# Reading the interface between a minibinder and an Aha1-like domain

The target is an actinomycete protein containing an Activator of Hsp90 ATPase homologue 1/2-like C-terminal domain. The site runs along a helix near its C-terminus, taking in the tail beyond it and neighboring loops.

Target sequence: MNSTETAVRAGDAAVRVPEILHSTLVRAAPSVVFELLSSGAAWDRWFTDGSTFDPAVGSHVHLVWKGWTDDGSDVTDEGEVVACEPGEKFAFTWGSPPSLVTFTTAPHVHGTWLQVVETGLPQSETGLRRFAECSTGWGEALTLVRCYAEYGIRLST

The starting binder is a helical protein of 77 residues: MSEEELYRLVKKLLNRLAKKVKSGEDKRAVRELSRQLRELYASGIINKIRGYIKVLSAAMHIPGEAYDQVLDEIIAE

Co-folded model of the target and the binder:
């Protein structure tokens, strides 16, 4: 592996925060998986609770997870759709300062190879906390969308 | 599904996986996830759904293909 991980040289001048990558096979067609990822109405079927955004570059993204925290409080976020390639790629920004979430879907002999990548996290303590949360969170999200696509079941209420 | 229904799904999956996985490494992984599930169930956490999803996700990443068959069977019931 060629690594660029040696960029940080001075003591505490910067905090290195990795990119997030998750992949899974989903036993459903790429168009089915893409549709589940590309609008707020679709996200509300498997993941969120009142989200709004359209499958179009420039669409405002409003995300709502009711009761999502361990204490049962709500999580919301805002962003913008920055890529929409039907059946292949959907990307949006979120967070403050914003990072970029990119979903890709590709044909696989048993369905769809689904990947999510989050890049552009702040290279700071704040970004490291977001990495810790979102690294596990996107793995959970891929499990949710996979179960919904394959079985028609929303695991979270 | 409800929090209780999700708990039962994950518990069933882990119990059945424990009987199907063959390697010592996989048996230890299933045992550890079962411990985590018991701790979560007994915890004072108000909303446990996310924790149950985390355990399910980890179980689905155990090597081999046993989890798909087991999960398909559980859901068909």
């Amino acid at each position: 592996m060629n690594s660029t991980e040696t960029a940080v040289r001075a003591g505490d001048a910067a905090v290195r925060v990795p990119e997030i990558l998750h992949s899974t096979l989903v036993r459903a067609a790429p168009s089915v998986v893409f549709e589940l990822l590309s609008s707020g109405a679709a996200w509300d079927r498997w993941f969120t609770d009142g989200s709004t955004f359209d499958p179009a570059v420039g669409s405002h993204v409003h995300l709502v997870w009711k009761g999502w925290t361990d204490d049962g409080s709500d999580v919301t976020d805002e962003g913008e759709v920055v890529a929409c390639e039907p059946g292949e790629k959907f990307a949006f920004t979120w967070g403050s300062p914003p990072s970029l979430v990119t979903f890709t879907t590709a044909p696989h002999v048993h369905g769809t190879w689904l990947q999510v990548v989050e890049t552009g996290l702040p290279q700071s303590e704040t970004g490291l906390r977001r990495f810790a949360e979102c690294s596990t969170g996107w793995g959970e999200a891929l499990t949710l969308v996979r179960c919904y696509a394959e079985y028609g079941i929303r695991l979270s209420t | 599904m409800s929090e209780e229904e999700l708990y039962r799904l994950v518990k069933k999956l882990l119990n059945r996986l424990a009987k199907k996985v063959k390697s010592g490494e996989d048996k230890r992984a299933v045992r550890e996830l079962s411990r985590q599930l018991r701790e979560l169930y007994a915890s004072g956490i108000i909303n446990k759904i996310r924790g149950y999803i985390k355990v399910l996700s980890a179980a689905m990443h155990i090597p081999g293909e046993a989890y798909d068959q087991v999960l398909d069977e559980i859901i068909a019931e």

Every structure and outcome here is computed; none is measured.

Binder helix 3 lies against the target helix, while helix 4 reaches target Arg27, Arg146 and Tyr151. The loop before helix 3 meets target Asp70, and the binder's N-terminus meets the target's tail. Each mutant is made from the best design so far and compared with it.

## The binder's N-terminal region and the start of helix 3

What happens with M1Q at the N-terminus and R50Y in helix 3?

Result: Predicted binding is much weaker, and the mutant cannot be placed reliably. Originally, binder Met1 touches target Leu155, while binder Arg50 rests against target Trp68 and forms salt bridges with Glu133 and Glu140. Tyrosine cannot supply that charge, a plausible cause, though M1Q may contribute.

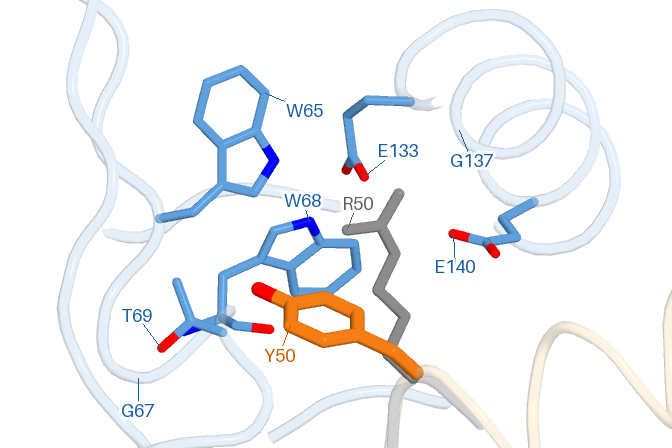
R50Y overlaid on the earlier pose, with the old side chain gray, the new one orange, and target residues including Trp68, Glu133 and Glu140 blue. Only one of the repeated predictions is pictured each time, with dashes for its possible hydrogen bonds; some don't hold up in repeat predictions, and the text doesn't count them.

How does L6A in helix 1 fare alongside I49Y in helix 3?

Result: The pair is computed to be strongly unfavorable. Binder Leu6 and Ile49 originally touch target Leu155 and Ser156, respectively. Alanine shortens one side chain and tyrosine enlarges the other, but with no dependable model of the complex, the cause stays open.

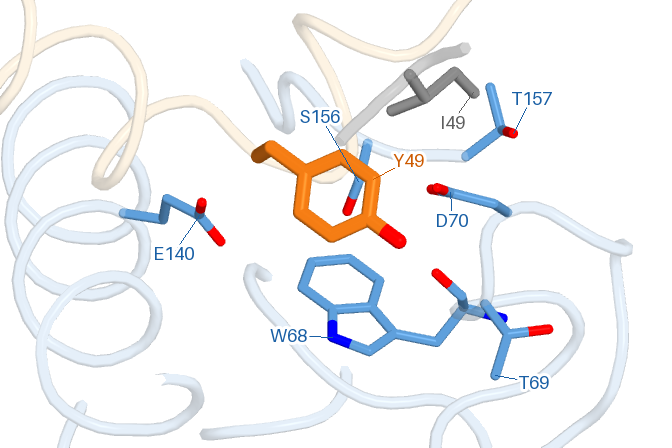
I49Y overlaid on the earlier pose, near target Trp68, Ser156 and Thr157.

What about I45Y in the loop, with I53L in helix 3?

Result: These changes are expected to hurt badly, leaving the binder's position uncertain. Binder Ile45 lies against target Asp70, and binder Ile53 against target Glu140 and Leu144. Leucine matches isoleucine in size but branches differently, so either its shape or the tyrosine's bulk could be responsible.

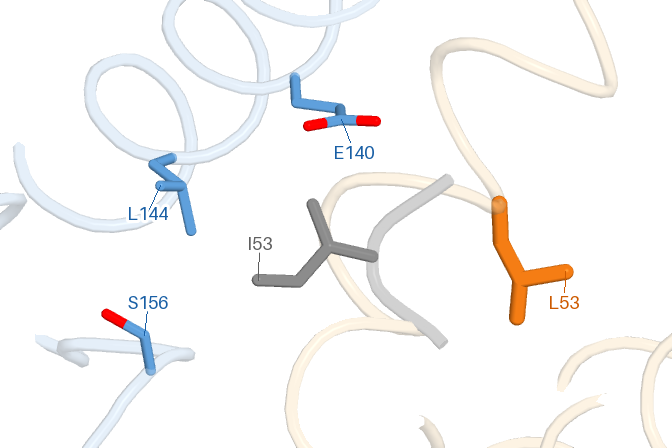
I53L overlaid on the earlier pose, beside target Glu140, Leu144 and Ser156.

Where do N47Q in the loop and I49D in helix 3 lead?

Result: Predicted binding is far weaker, with no clear docking arrangement. Binder Asn47 originally hydrogen-bonds to the backbones of target Gly67 and Asp70. A longer amide may fit poorly there, and aspartate at binder position 49 adds negative charge near an acidic surface.

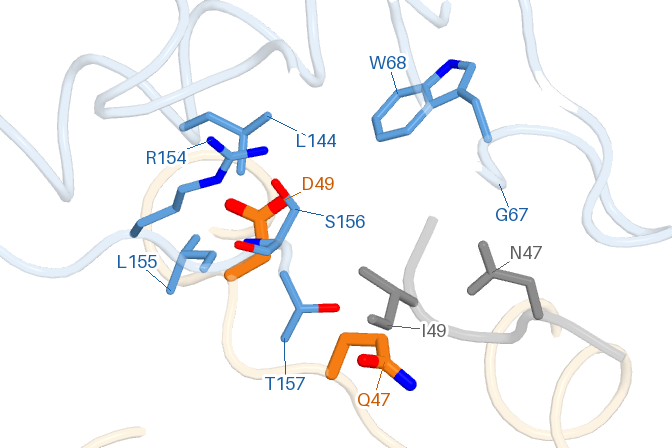
N47Q and I49D overlaid on the earlier pose, with target Gly67, Trp68 and Arg154 through Thr157.

What do M1D and S2Y do at the N-terminus?

Result: They are computed to be very unfavorable, and no trustworthy complex emerges. Binder Met1 has a backbone hydrogen bond with target Arg154, and binder Ser2 only grazes target Thr157. Aspartate is probably a poor substitute for methionine against target Leu155, though the new tyrosine could also interfere.

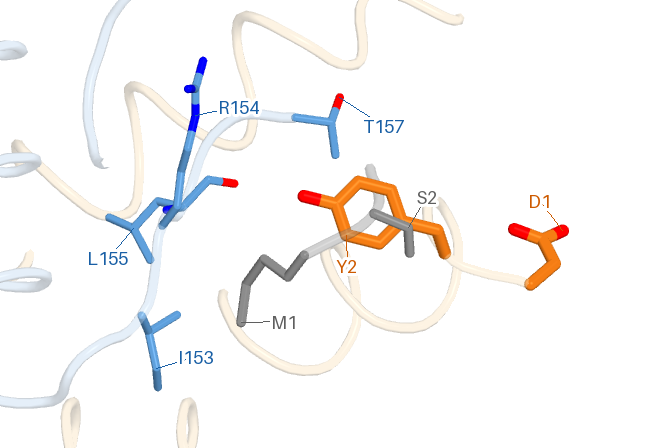
M1D and S2Y overlaid on the earlier pose, near target Arg154, Leu155 and Thr157.

## Helices 3 and 4 and the loop before them

How does helix 3 respond to L56F with S57A?

Result: Predicted binding is much weaker. Binder Phe56 keeps leucine's contact with target Leu155 but loses Thr143. Binder Ala57 still touches target Thr143, but has no hydroxyl to hydrogen-bond with it. Backbone bonds to target Arg154 and Asp70 and the salt bridge to Glu133 also disappear, suggesting a wider shift.

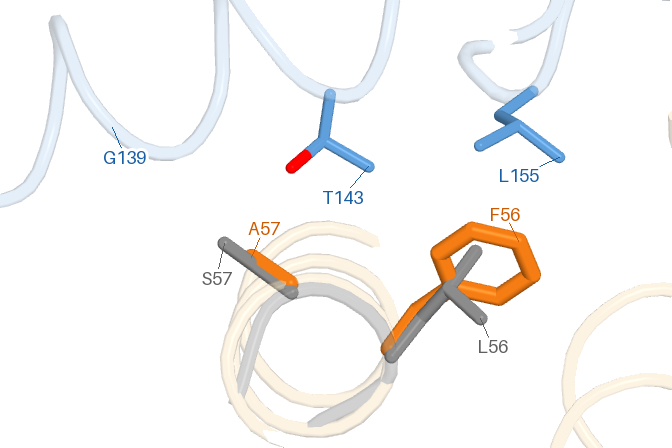
L56F and S57A beside target Gly139, Thr143 and Leu155.

What if I49Y is paired with D72Q in helix 4?

Result: This mutant is expected to hurt binding greatly. Binder Tyr49 touches target Thr157 instead of Ser156. Neutral binder Gln72 stays against target Tyr151, but loses aspartate's hydrogen bond to it and the salt bridge to target Arg27. Binder Asp68 picks up that arginine while coming close to target Glu150, a like charge, and binder Arg50 loses target Glu133. Poorer charge pairing may explain part of the loss.

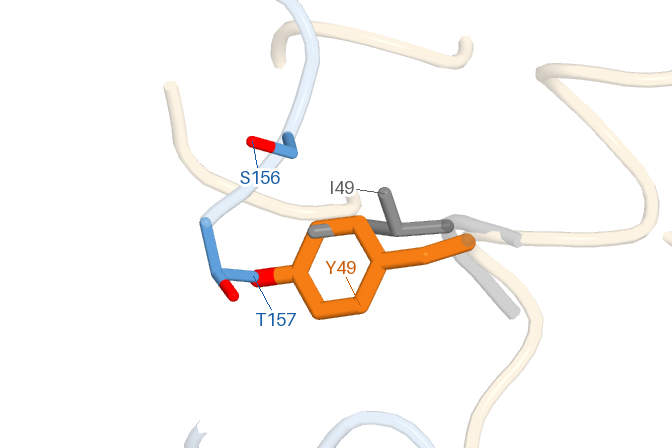
I49Y beside target Ser156 and Thr157.

What follows from N47A in the loop and Q69E in helix 4?

Result: The outcome is computed to be strongly unfavorable, with no settled placement. Binder Gln69 has no persistent contact with the target, so suspicion falls on binder position 47, where alanine cannot replace the amide's hydrogen bond to target Gly67. The added charge may still matter.

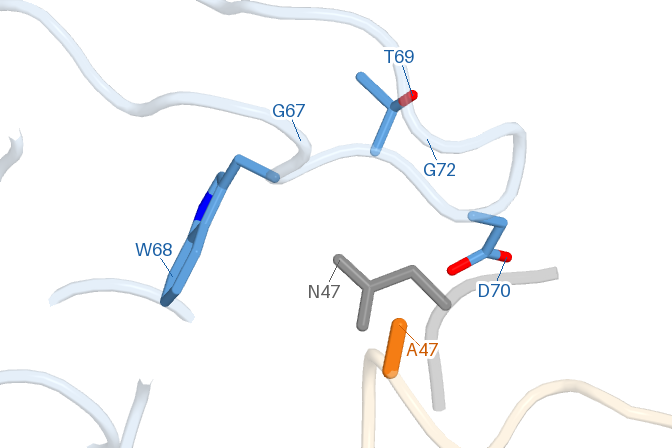
N47A overlaid on the earlier pose, beside target Gly67 through Asp70.

How do I46V in the loop and A58P in helix 3 fare?

Result: Predicted binding becomes far weaker, and the binding geometry is unresolved. Binder Ile46 touches target Asp71 and shares a backbone hydrogen bond with Asp70, which valine could also make. Binder Ala58 makes no lasting target contact, but proline lacks the backbone NH a helix needs and probably distorts helix 3.

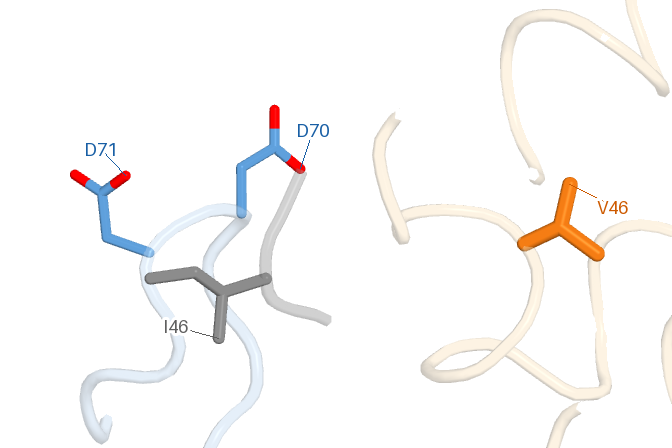
I46V overlaid on the earlier pose, beside target Asp70 and Asp71.

What comes of adding aromatic rings through I53F and L71F?

Result: The changes are expected to hurt severely, and no convincing complex forms in the model. Binder Ile53 sits against target Glu140 and Leu144, and binder Leu71, in helix 4, against target Tyr151. Either position may lack room for a rigid ring.

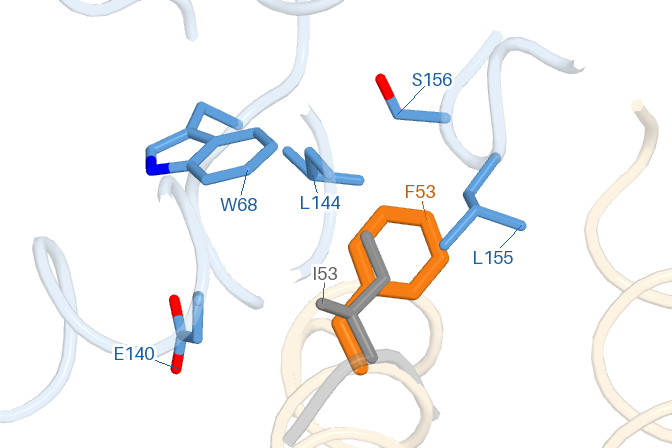
I53F overlaid on the earlier pose, among target Trp68, Glu140, Leu144 and Leu155.

## Around the target's tail and Glu140

What is the effect of I49R in helix 3 with I75M in helix 4?

Result: Predicted binding is stronger, and this becomes the best design so far. Binder Arg49 keeps the contact with target Ser156, reaches Thr157 and hydrogen-bonds to the backbone of Leu155. Binder Met75 touches target Tyr151 and Ile153, as isoleucine did. Binder Asn47 gains hydrogen bonds to the backbones of target Trp68 and Thr69, and binder Ile53 reaches target Leu155. Neither change can be credited alone.

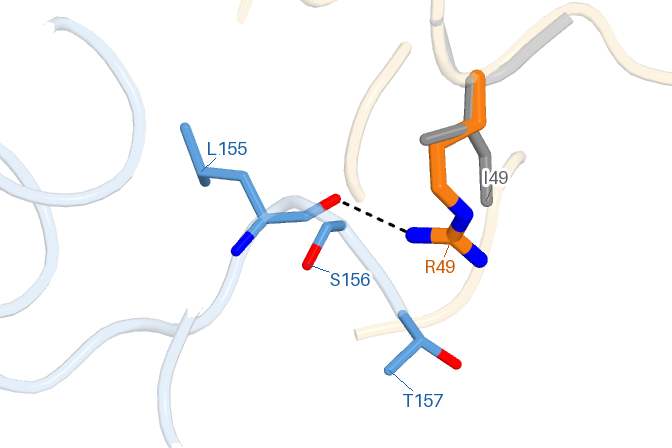
I49R beside target Leu155, Ser156 and Thr157.

What happens when R49S shortens that new side chain?

Result: Predicted binding is about the same, and Arg49 stays. Binder Ser49 loses the hydrogen bond to target Leu155 and merely brushes Thr157, while binder Ile53 trades target Leu155 for Ser156. The arginine's extra contacts therefore seem dispensable.

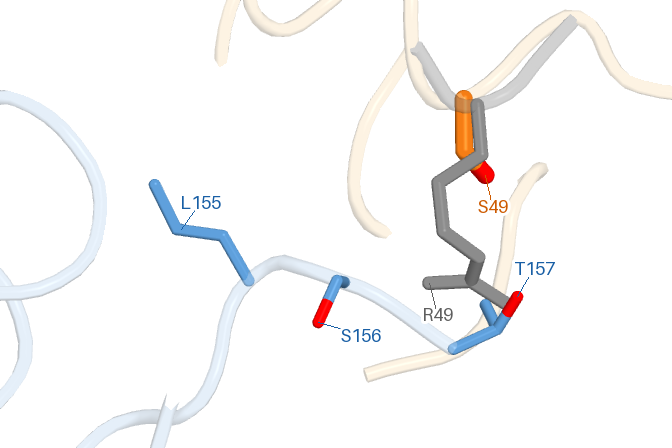
R49S beside target Leu155, Ser156 and Thr157.

How do R50L and I53T affect helix 3?

Result: They are computed to be highly unfavorable, and the binder's location becomes uncertain. Leucine cannot keep binder Arg50's salt bridge with target Glu140. Threonine offers less nonpolar surface than binder Ile53 to target Leu144 and Leu155. Either loss could undermine the center of the interface.

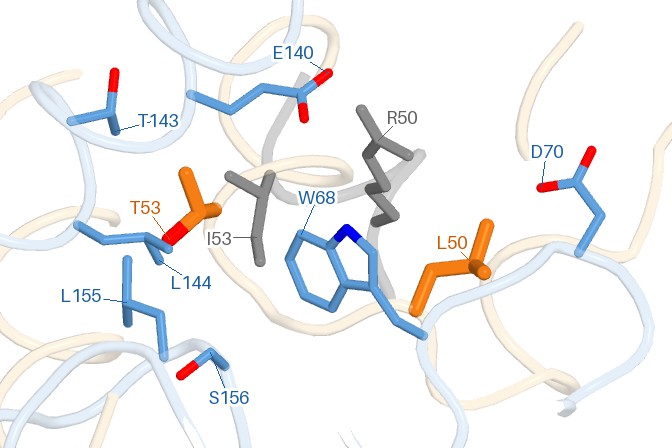
R50L and I53T overlaid on the earlier pose, near target Trp68, Glu140, Leu144 and Leu155.

What does exchanging one positive residue for another, K54R, do in helix 3?

Result: The change is expected to help, and it joins the best design so far. Binder Lys54 only skims target Glu140, whereas arginine forms a salt bridge with it and lies against Thr136. Its longer reach and broad charged group probably account for the gain. Binder Ile53 also meets target Ser156, and binder Ser57 hydrogen-bonds to the backbone of target Gly139.

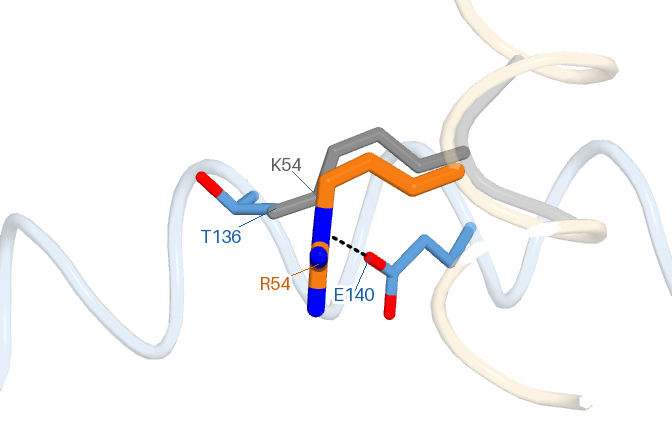
K54R beside target Thr136 and Glu140.

What about I46V again, now with R49K?

Result: Predicted binding is essentially unchanged, and neither change is kept. Binder Val46 preserves the contacts with target Asp70 and Asp71, which points to proline as the problem in the earlier A58P mutant. Binder Lys49 loses the hydrogen bond and meets the target's tail only lightly, again suggesting that arginine is optional here.

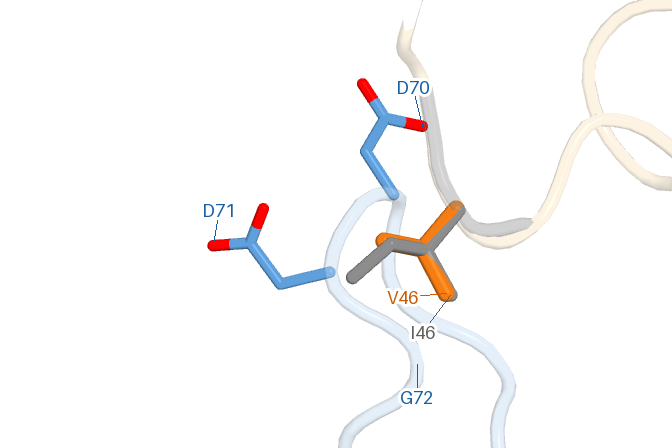
I46V beside target Asp70, Asp71 and Gly72.

## Nonpolar side chains around the interface

What does M75A do near the end of helix 4?

Result: Predicted binding is weaker. Binder Ala75 still touches target Tyr151 but no longer reaches Ile153, and binder Ser57 loses its close packing against target Thr143. This patch appears to need a larger nonpolar side chain.

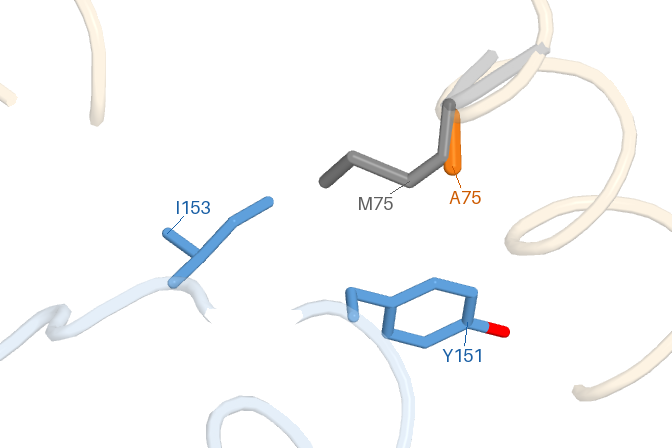
M75A beside target Tyr151 and Ile153.

How does L9A in helix 1 fare?

Result: It is computed to be unfavorable. Binder Leu9 has only a glancing contact with target Leu155, which alanine loses. Elsewhere, binder Leu6 leaves target Leu155, and hydrogen bonds from binder Met1 and Asn47 to target Thr157 and Thr69 disappear. Leu9 may help hold the binder's own structure in place.

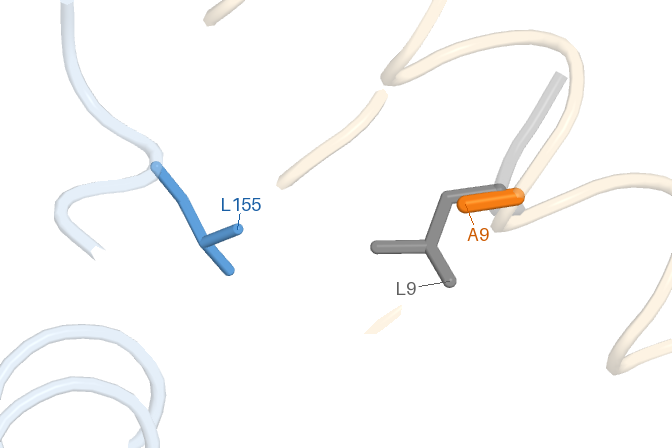
L9A near target Leu155.

And what of I45V in the loop?

Result: The computed effect is neutral, and Ile45 stays. Valine rests against target Asp70 just as isoleucine does, so the extra carbon seems to add little.

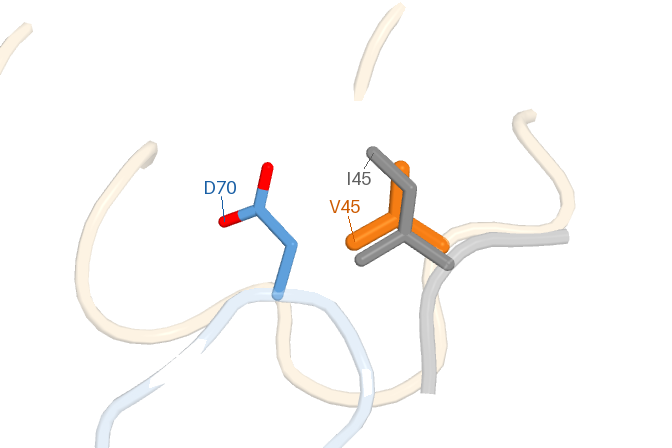
I45V beside target Asp70.

What happens with M60D in helix 3 and L71M in helix 4?

Result: The pair is computed to be favorable, and both changes are kept. Binder Met60 simply lies against target Thr143 and Arg146, whereas aspartate hydrogen-bonds to the threonine and forms a salt bridge with the arginine. Binder Met71 retains the contact with target Tyr151. Binder Ser57 and His61 gain contacts with target Glu140 and Gly139, while binder Leu6 loses target Leu155 and binder Asn47 its bond to target Trp68. The new charge pair is a plausible explanation, but M60D is not tested alone.

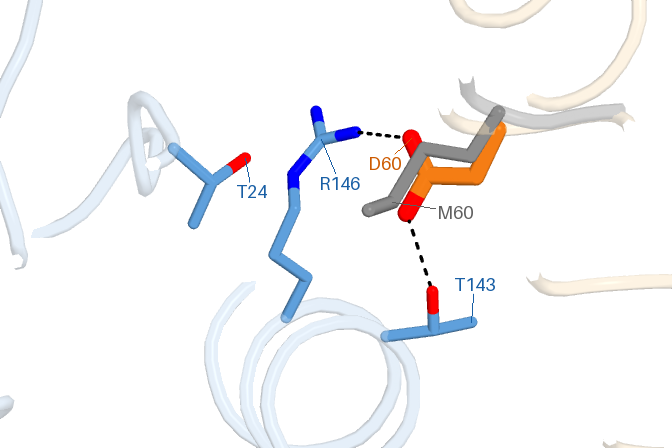
M60D beside target Thr143 and Arg146.

## The complex as a whole

The best design overall carries I49R, K54R, M60D, L71M and I75M. Its predicted binding is much stronger than that of the starting binder, and its interface is modelled with confidence.

Final sequence: MSEEELYRLVKKLLNRLAKKVKSGEDKRAVRELSRQLRELYASGIINKRRGYIRVLSAADHIPGEAYDQVMDEIMAE

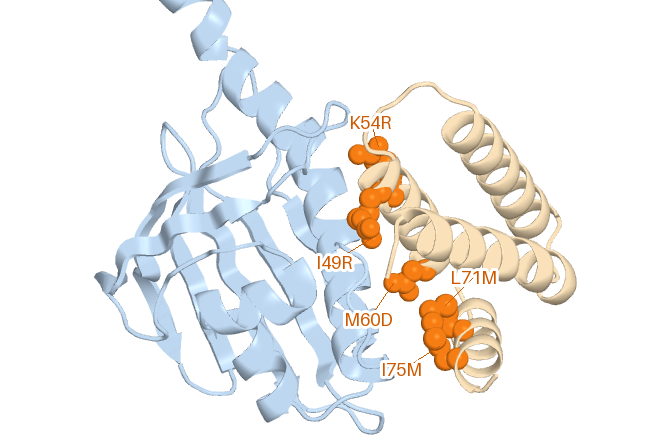
The final complex, with the target pale blue, the binder pale orange and the side chains that differ from the start as orange spheres.

## What this target wants from a binder

The predictions favor matching the charges along the target helix. Binder Arg50 and Arg54 pair with target Glu140, while binder Asp60 and Asp68 pair with target Arg146, and binder Asp72 with target Arg27. Of these, only Arg54 is supported by a change made alone.

Between the charges, the models favor aliphatic side chains: binder Ile53 against target Leu144 and Leu155, binder Leu56 against target Thr143, and binder Met71 and Met75 against target Tyr151. Position 75 needs enough length to reach target Ile153. Binder Met1 covers target Leu155, and binder Leu9 appears to provide support. Small polar residues, binder Asn47 and Ser57, supply hydrogen bonds to the target's loop and helix.

There is predicted freedom at binder positions 45 and 46, which accept valine, and at 49, which accepts arginine, lysine or serine. The predictions argue against alanine at binder positions 9 and 75. Less certainly, because these changes come in pairs, they also argue against aromatic rings at the positions tried, proline within helix 3, replacing Met1, Asn47 or Ile53, and removing the charge at 50 or 72.